# Reviewing minibinder edits against Toll-like receptor 3

The target is a fragment of Toll-like receptor 3, an innate immune sensor of double-stranded RNA. The site lies toward the fragment's C-terminal end, where short strands, loops and a small helical segment present a mix of hydrophobic and polar residues.

Target sequence: MKIPSNLSLDTQVLLLQSNLISHTNGELEALVNLTELDFSQNNFSTVEAVGLRSMNHLTTLHLEENQITELPDFCLKNLSNLQELYINHNRINSISAQRLEVFTTC

Starting binder sequence: GKLEVLFNIEDDDGNEIEIELEIDEDDDKVKLVYEDKKSGKKKEIEKPSDDEDVEIETELKLDDDDVLKIIVIGKGKDFRLSMELKKN

Backbone model:
Amino acid sequence: MKIPSNLSLDTQVLLLQSNLISHTNGELEALVNLTELDFSQNNFSTVEAVGLRSMNHLTTLHLEENQITELPDFCLKNLSNLQELYINHNRINSISAQRLEVFTTC
Amino acid sequence: GKLEVLFNIEDDDGNEIEIELEIDEDDDKVKLVYEDKKSGKKKEIEKPSDDEDVEIETELKLDDDDVLKIIVIGKGKDFRLSMELKKN
Repeated sequence: MKIPSNLSLDTQVLLLQSNLISHTNGELEALVNLTELDFSQNNFSTVEAVGLRSMNHLTTLHLEENQITELPDFCLKNLSNLQELYINHNRINSISAQRLEVFTTC
Repeated sequence: GKLEVLFNIEDDDGNEIEIELEIDEDDDKVKLVYEDKKSGKKKEIEKPSDDEDVEIETELKLDDDDVLKIIVIGKGKDFRLSMELKKN
């Protein structure tokens, strides 16, 4: 499955749940007005593969029911407006004796 | 504004712990909720955050005398959540 290439730059809500998506190739970088992104029930293995780099207005991110194996550092440089992050029901299957640190701002 | 994060972690035995962190600047509060899915035990800790330092420090005893230590420290918009599993 791939992400539609004809999305309007005005897009504020992108719902792509249940699509077997495992990565993006920068298709979302122009969607700077995006406030809600739902990638639940896909095949992402990392948060970095989502490609969230330019989403300053994003408030809601659904990543539940993917195959993500590690928690991200929540200091995501361009997600300063994020209000909801769902990453439950993934493959985060152990805590080593390591420390998880989350920063709400950078 | 308000930040709400929900995630789950698993220990080495496959026990699932669900964790919710809510940072609410509008209501001046920080809330930590965690649930051990095996036992169904749930804890909720809420602290005011009215423009001063916030510190939540709590421990969850797991099976096998392992301890999950959870620390939330911060002020304003700058929060750090730290978790450490100490195996006995």

All structures and changes in binding here are computed, and none has been checked by experiment. The 88-residue starting binder is the first lead, and the model cannot place it reliably on the target. Every edit is to the binder, and each trial is compared with the current lead.

## 1. Ile70 to Leu

Ile70, in the binder's sixth strand, has no established target contact and becomes Leu. Predicted affinity is about the same. This swap between hydrophobic isomers leaves the placement uncertain and is not kept.

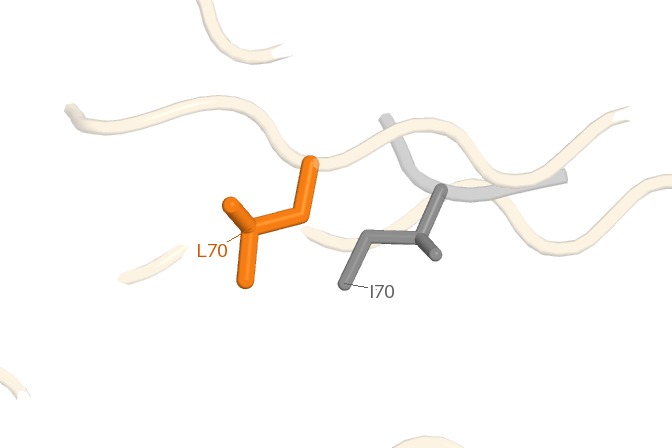
Ile70 to Leu, with no target residue near enough to draw; close-ups show old side chains in gray, new ones in orange and target residues in blue. Here and below, any dashes link polar atoms that lie close in one sampled model; the description keeps to bonds found in a majority of the models.

## 2. Leu3 to Asp

Leu3, early in the first strand and without a known partner, changes to Asp. The modelled interaction gets weaker, so Leu stays. No reliable pose emerges, but Asp is a poor strand former and offers little hydrophobic surface, either of which may hurt.

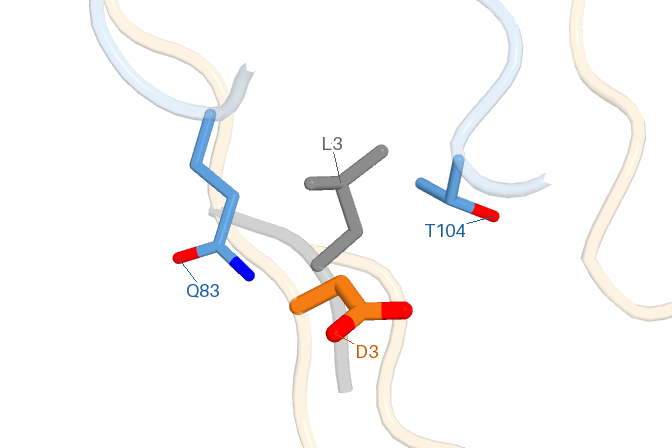
Leu3 to Asp, with target Gln83 and Thr104.

## 3. Arg80 to Gly and Leu85 to Tyr

Both residues lie in the seventh strand, with no assignable contacts. Removing one side chain and making the other aromatic leaves the score roughly level. The binder remains unplaced, and neither edit is retained.

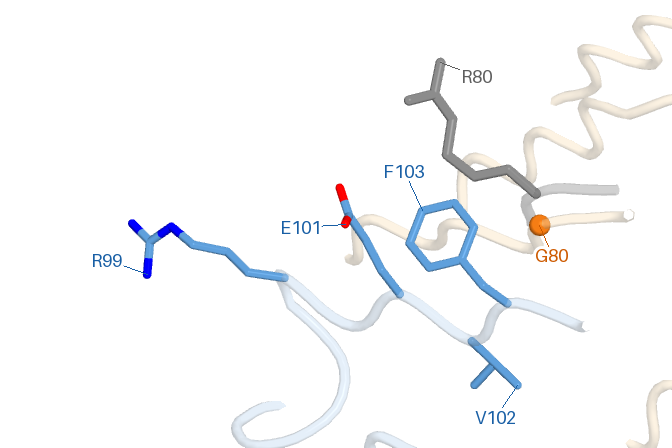
Arg80 to Gly, with target Arg99, Glu101, Val102 and Phe103.

## 4. Phe7 to Leu

Phe7, in the first strand, has no defined partner and trades its ring for Leu. There is no clear predicted gain or loss. A smaller hydrophobic residue seems tolerated, though docking stays unresolved and the lead keeps Phe.

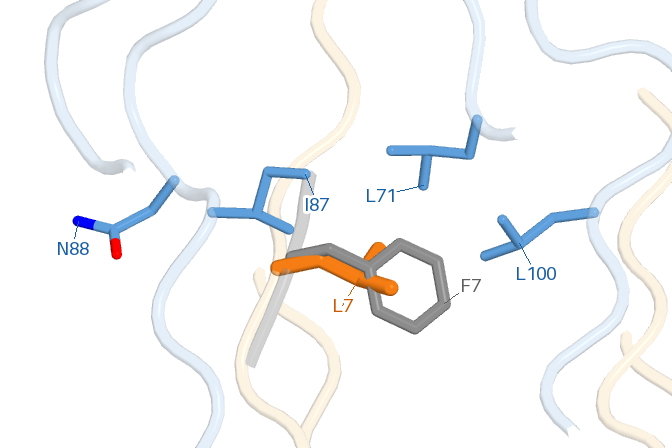
Phe7 to Leu, with target Leu71, Ile87, Asn88 and Leu100.

## 5. Ile23 to Leu and Arg80 to Glu

A conservative swap in the second strand accompanies a charge reversal in the seventh, both at positions without known contacts. By the model, the variant is about as likely to bind. It has no settled pose and is set aside.

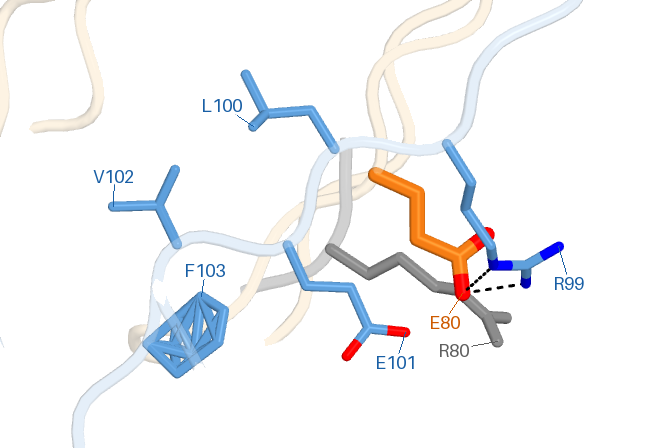
Arg80 to Glu, with target Arg99 through Phe103.

## 6. Glu10 to Asn and Arg80 to Lys

Glu10, in the first strand, loses its charge, while position 80 stays positive. Neither has an identified partner. Predicted affinity hardly moves, and the pair is dropped. With docking still uncertain, no replacement for Arg80 has revealed a preference.

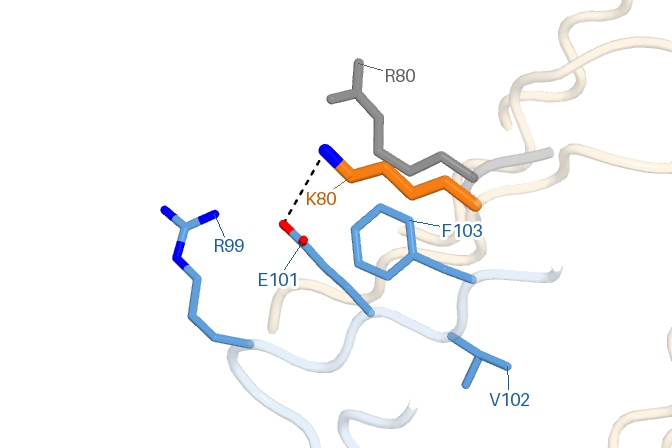
Arg80 to Lys, with target Arg99, Glu101, Val102 and Phe103.

## 7. Phe7 to Ala and Glu10 to Met

These first-strand residues, neither reliably touching the target, become a small side chain and a long nonpolar one. The modelled interaction is essentially unchanged, as is the lead. Without a defined interface, losing the ring may have little packing to disturb.

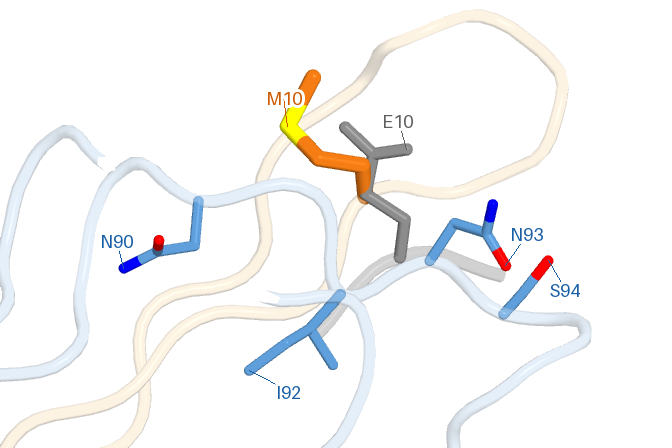
Glu10 to Met, with target Asn90, Ile92, Asn93 and Ser94.

## 8. Val5 to Pro

Val5, a first-strand residue with no assigned contact, becomes Pro. The result is a predicted loss, still without a credible pose, and is discarded. Proline lacks a backbone NH and restricts the chain's geometry, so it probably disrupts the strand.

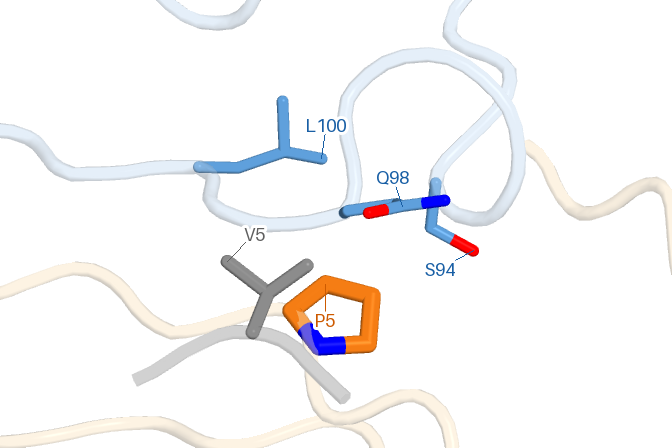
Val5 to Pro, with target Ser94, Gln98 and Leu100.

## 9. Phe7 to Arg and Glu10 to Val

Position 7 gains a positive charge and position 10 loses a negative one, with no prior contacts known for either. The variant is inferior by the score and is not adopted. Its placement is unreliable, and the two effects cannot be separated.

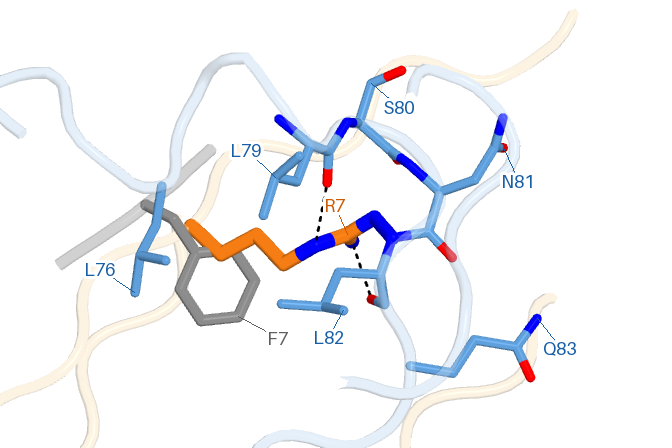
Phe7 to Arg, with target Leu76 and Leu79 through Gln83.

## 10. Asp12 to Gln and Ser82 to Pro

Asp12 sits in a loop and Ser82 in the seventh strand, neither with a known partner. With Gln and Pro in their places, predicted affinity is lower, and the lead stands. No contacts can be trusted; proline within a strand is a plausible but unisolated cause.

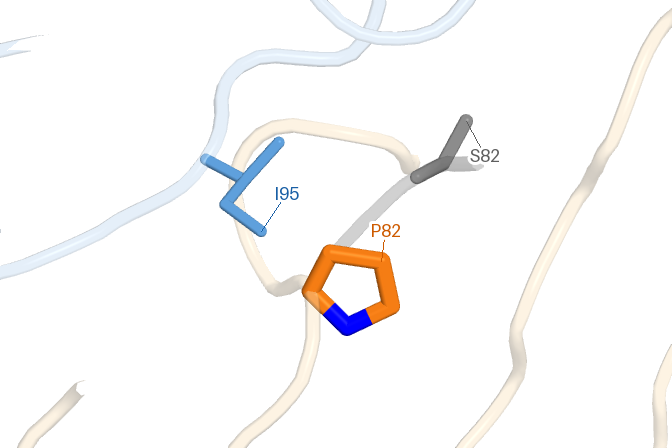
Ser82 to Pro, with target Ile95.

## 11. Glu84 to Asp

The binder's Glu84, in the seventh strand and without established contacts, shortens to Asp. The score is about even. Keeping the charge while trimming its reach does not settle the docking, and Glu remains.

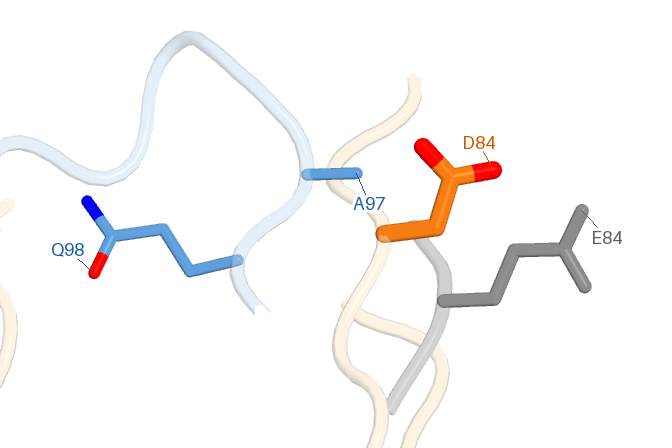
Binder Glu84 to Asp, with target Ala97 and Gln98.

## 12. Ile9 to Val

Ile9, in the first strand, has no defined contact and loses a methylene group to become Val. The model finds binding about equally likely. The complex is still uncertain, and the edit is not taken up.

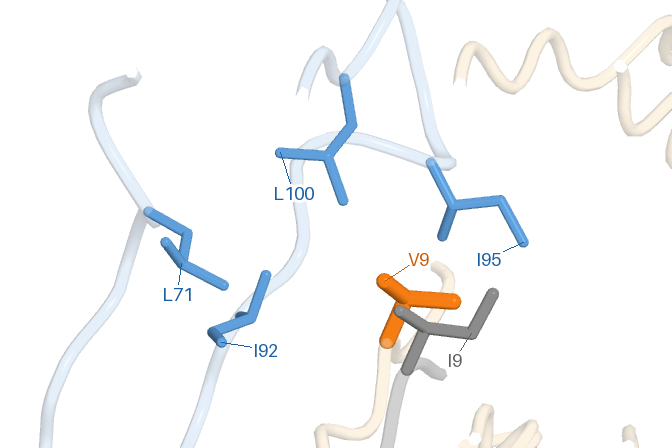
Ile9 to Val, with target Leu71, Ile92, Ile95 and Leu100.

## 13. Met83 to Lys

Met83, in the seventh strand with no assigned partner, becomes Lys. The modelled interaction weakens, so Met stays. There is no dependable pose, but the side chains are similar in length, which suggests the charge is the problem.

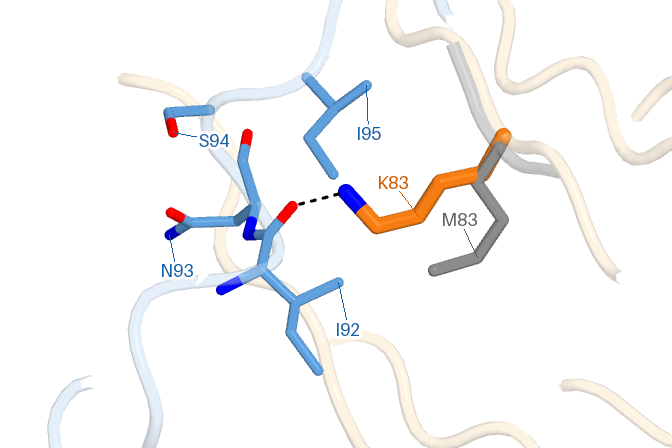
Met83 to Lys, with target Ile92 through Ile95.

## 14. Phe7 to Lys

Phe7, still without a known partner, changes to Lys alone. The model rates this unplaced variant less likely to bind, and it is dropped. Variants with Leu or Ala here hold level while those with Arg or Lys fall, suggesting that positive charge matters more than ring loss.

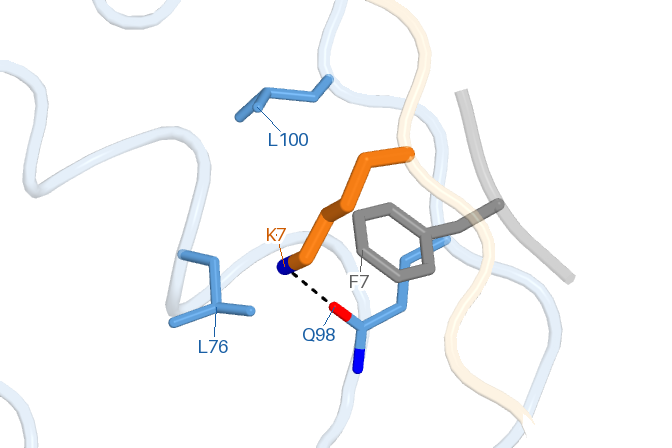
Phe7 to Lys, with target Leu76, Gln98 and Leu100.

## 15. Val5 to Ile and Leu6 to Pro

These first-strand neighbours have no established contacts, and they change together to Ile and Pro. A predicted loss follows, with docking unresolved, and both are left behind. Proline may again interrupt the strand, although Ile could contribute.

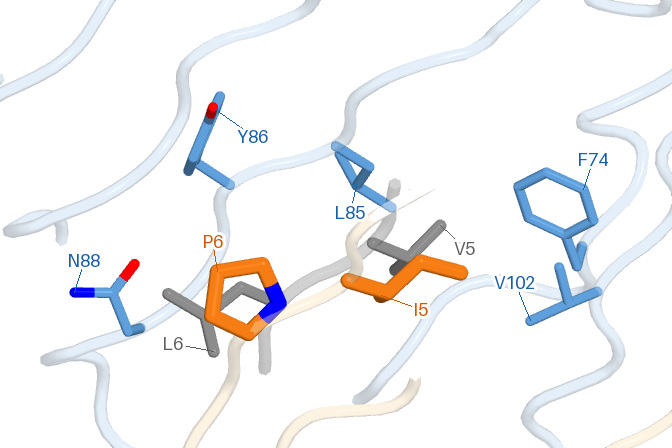
Leu6 to Pro and Val5 to Ile, with target Phe74, Leu85, Tyr86, Asn88 and Val102.

## 16. Glu4 to Leu

Glu4, in the first strand with no known partner, becomes Leu. Predicted affinity is higher, and this variant becomes the current lead.

The binder now has a confident pose, with Leu4 making backbone hydrogen bonds to the backbone of target Gln83 and Leu85, as in a shared β-sheet. Glu could form those bonds too, so the side chain presumably helps indirectly. Removing a negative charge near target Glu84 may ease repulsion and let the strands pair.

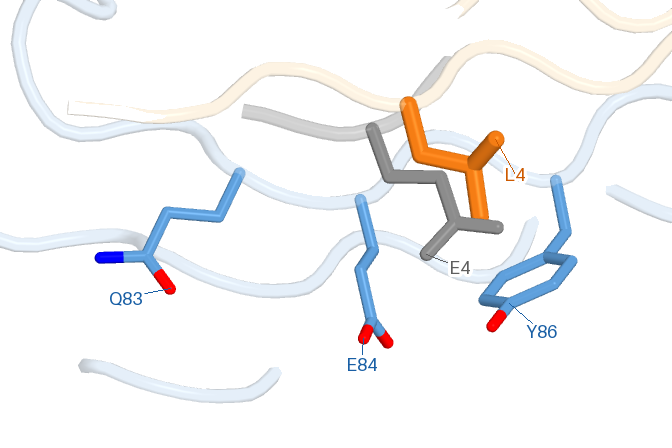
Glu4 to Leu, with target Gln83, Glu84 and Tyr86.

## 17. Val5 to Ile and Met83 to Lys

In the current lead, Val5 rests against target Leu85, and Met83 against target Ile95. Changing them to Ile and Lys brings a large predicted loss, so neither is kept.

The binder can no longer be placed reliably. Lys83 is the likelier culprit, since it is unfavorable alone in trial 13 and would bring a charge to a hydrophobic contact. Ile5 is never tested alone and may share the blame.

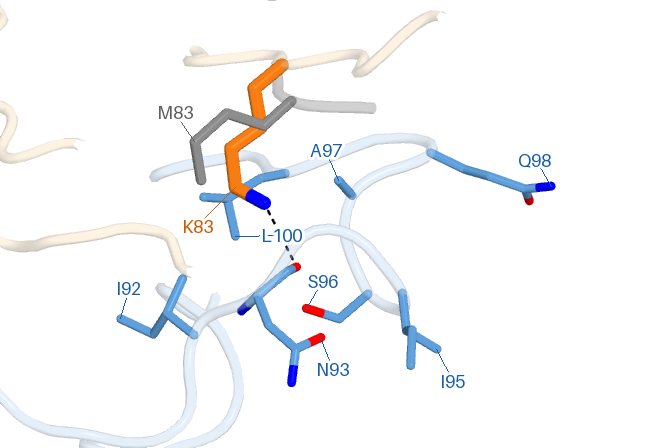
Met83 to Lys, with target Ile92, Asn93, Ile95 through Gln98, and Leu100.

## 18. Ile9 to Val

Ile9 now lies against target Ile92 and Ile95, and again changes to Val. The variant is superior by the score and becomes the current lead.

Val9 touches the same residues, so the contacts do not explain the gain. The smaller side chain may fit more comfortably. Its lack of effect in trial 12 suggests that such fine adjustments register only once the binder is docked.

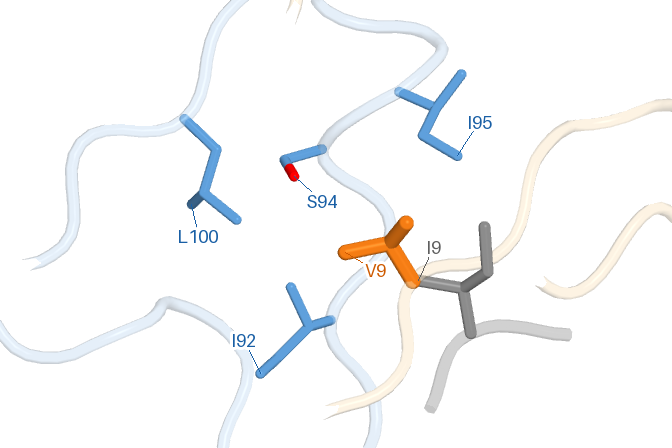
Ile9 to Val, with target Ile92, Ser94, Ile95 and Leu100.

## 19. Lys2 to His and Asn8 to Asp

In the first strand, Lys2 grazes target Leu82 and Gln83, while Asn8 rests on target Asn88. With His and Asp in their places, the modelled interaction gets stronger, and both edits are carried forward.

His2 makes the same faint contacts. Asp8 stays against Asn88 and adds a hydrogen bond to the backbone of target His89, while binder Leu4 gains packing against target Tyr86. A carboxylate is a good acceptor for a backbone NH, which may explain the gain, but neither edit is isolated.

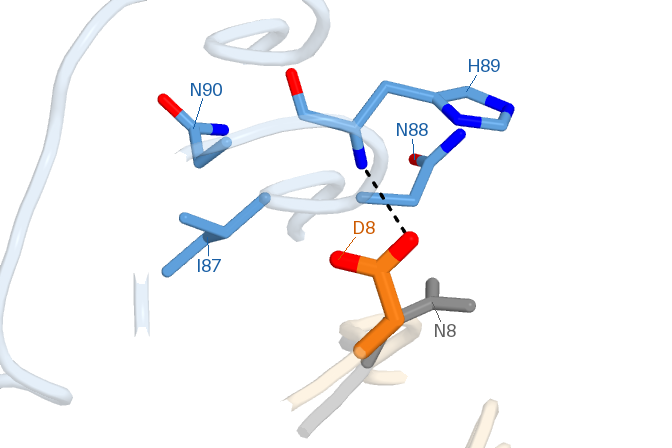
Asn8 to Asp, with target Ile87, Asn88, His89 and Asn90.

## The resulting design

The best design overall comes from trial 19 and carries Lys2 to His, Glu4 to Leu, Asn8 to Asp and Ile9 to Val. Its predicted affinity is far higher than the starting binder's, and its modelled interface is confident.

Final binder sequence: GHLLVLFDVEDDDGNEIEIELEIDEDDDKVKLVYEDKKSGKKKEIEKPSDDEDVEIETELKLDDDDVLKIIVIGKGKDFRLSMELKKN

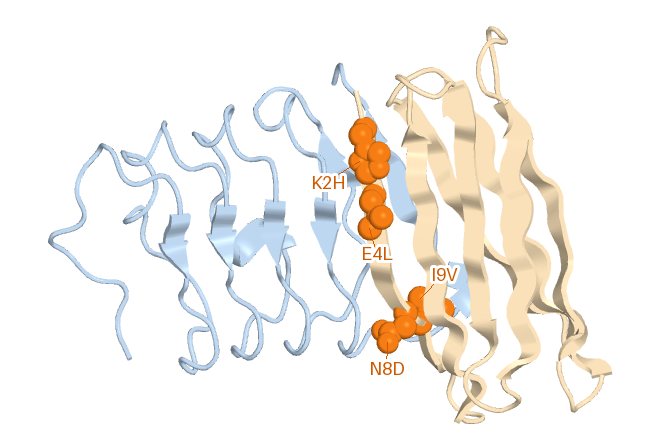
The whole final complex, with the target in pale blue, the binder in pale orange and side chains that differ from the start as orange spheres.

## What this target wants

The predictions favor a binder that pairs two strands with the target's backbone. In the first strand, Leu4 bonds to target Gln83 and Leu85, Leu6 to target Leu85, Ile87 and Asn88, and Glu10 to target Ile92 and Ser94. In the seventh, Phe79 and Leu81 bond to target Val102 and Leu100, respectively.

Hydrophobic side chains fill out the modelled interface. Binder Leu3 meets target Leu82, Val5 meets target Leu85 and Leu100, and Phe7 meets target Leu71 and Ile87. Binder Leu4 and Leu6 cover target Tyr86, while Val9, Met83 and Leu85 gather around target Ile95. Single edits support Leu over Glu at position 4 and, once docked, Val over Ile at position 9.

Polar contacts complete it. Binder Asp8 and Asp78 hydrogen-bond to target His89 and Thr104, respectively. Binder Arg80 forms a salt bridge with target Glu101 but also sits near the like-charged target Arg99, and its value is untested in a docked design.

The predictions argue against charge at binder positions 3, 4, 7 and 83, and against proline in either pairing strand. Most of that evidence comes from undocked variants, some with paired edits, so the reasons remain inferences. What they favor is two unbroken strands, with nonpolar side chains facing the target's leucines and isoleucines.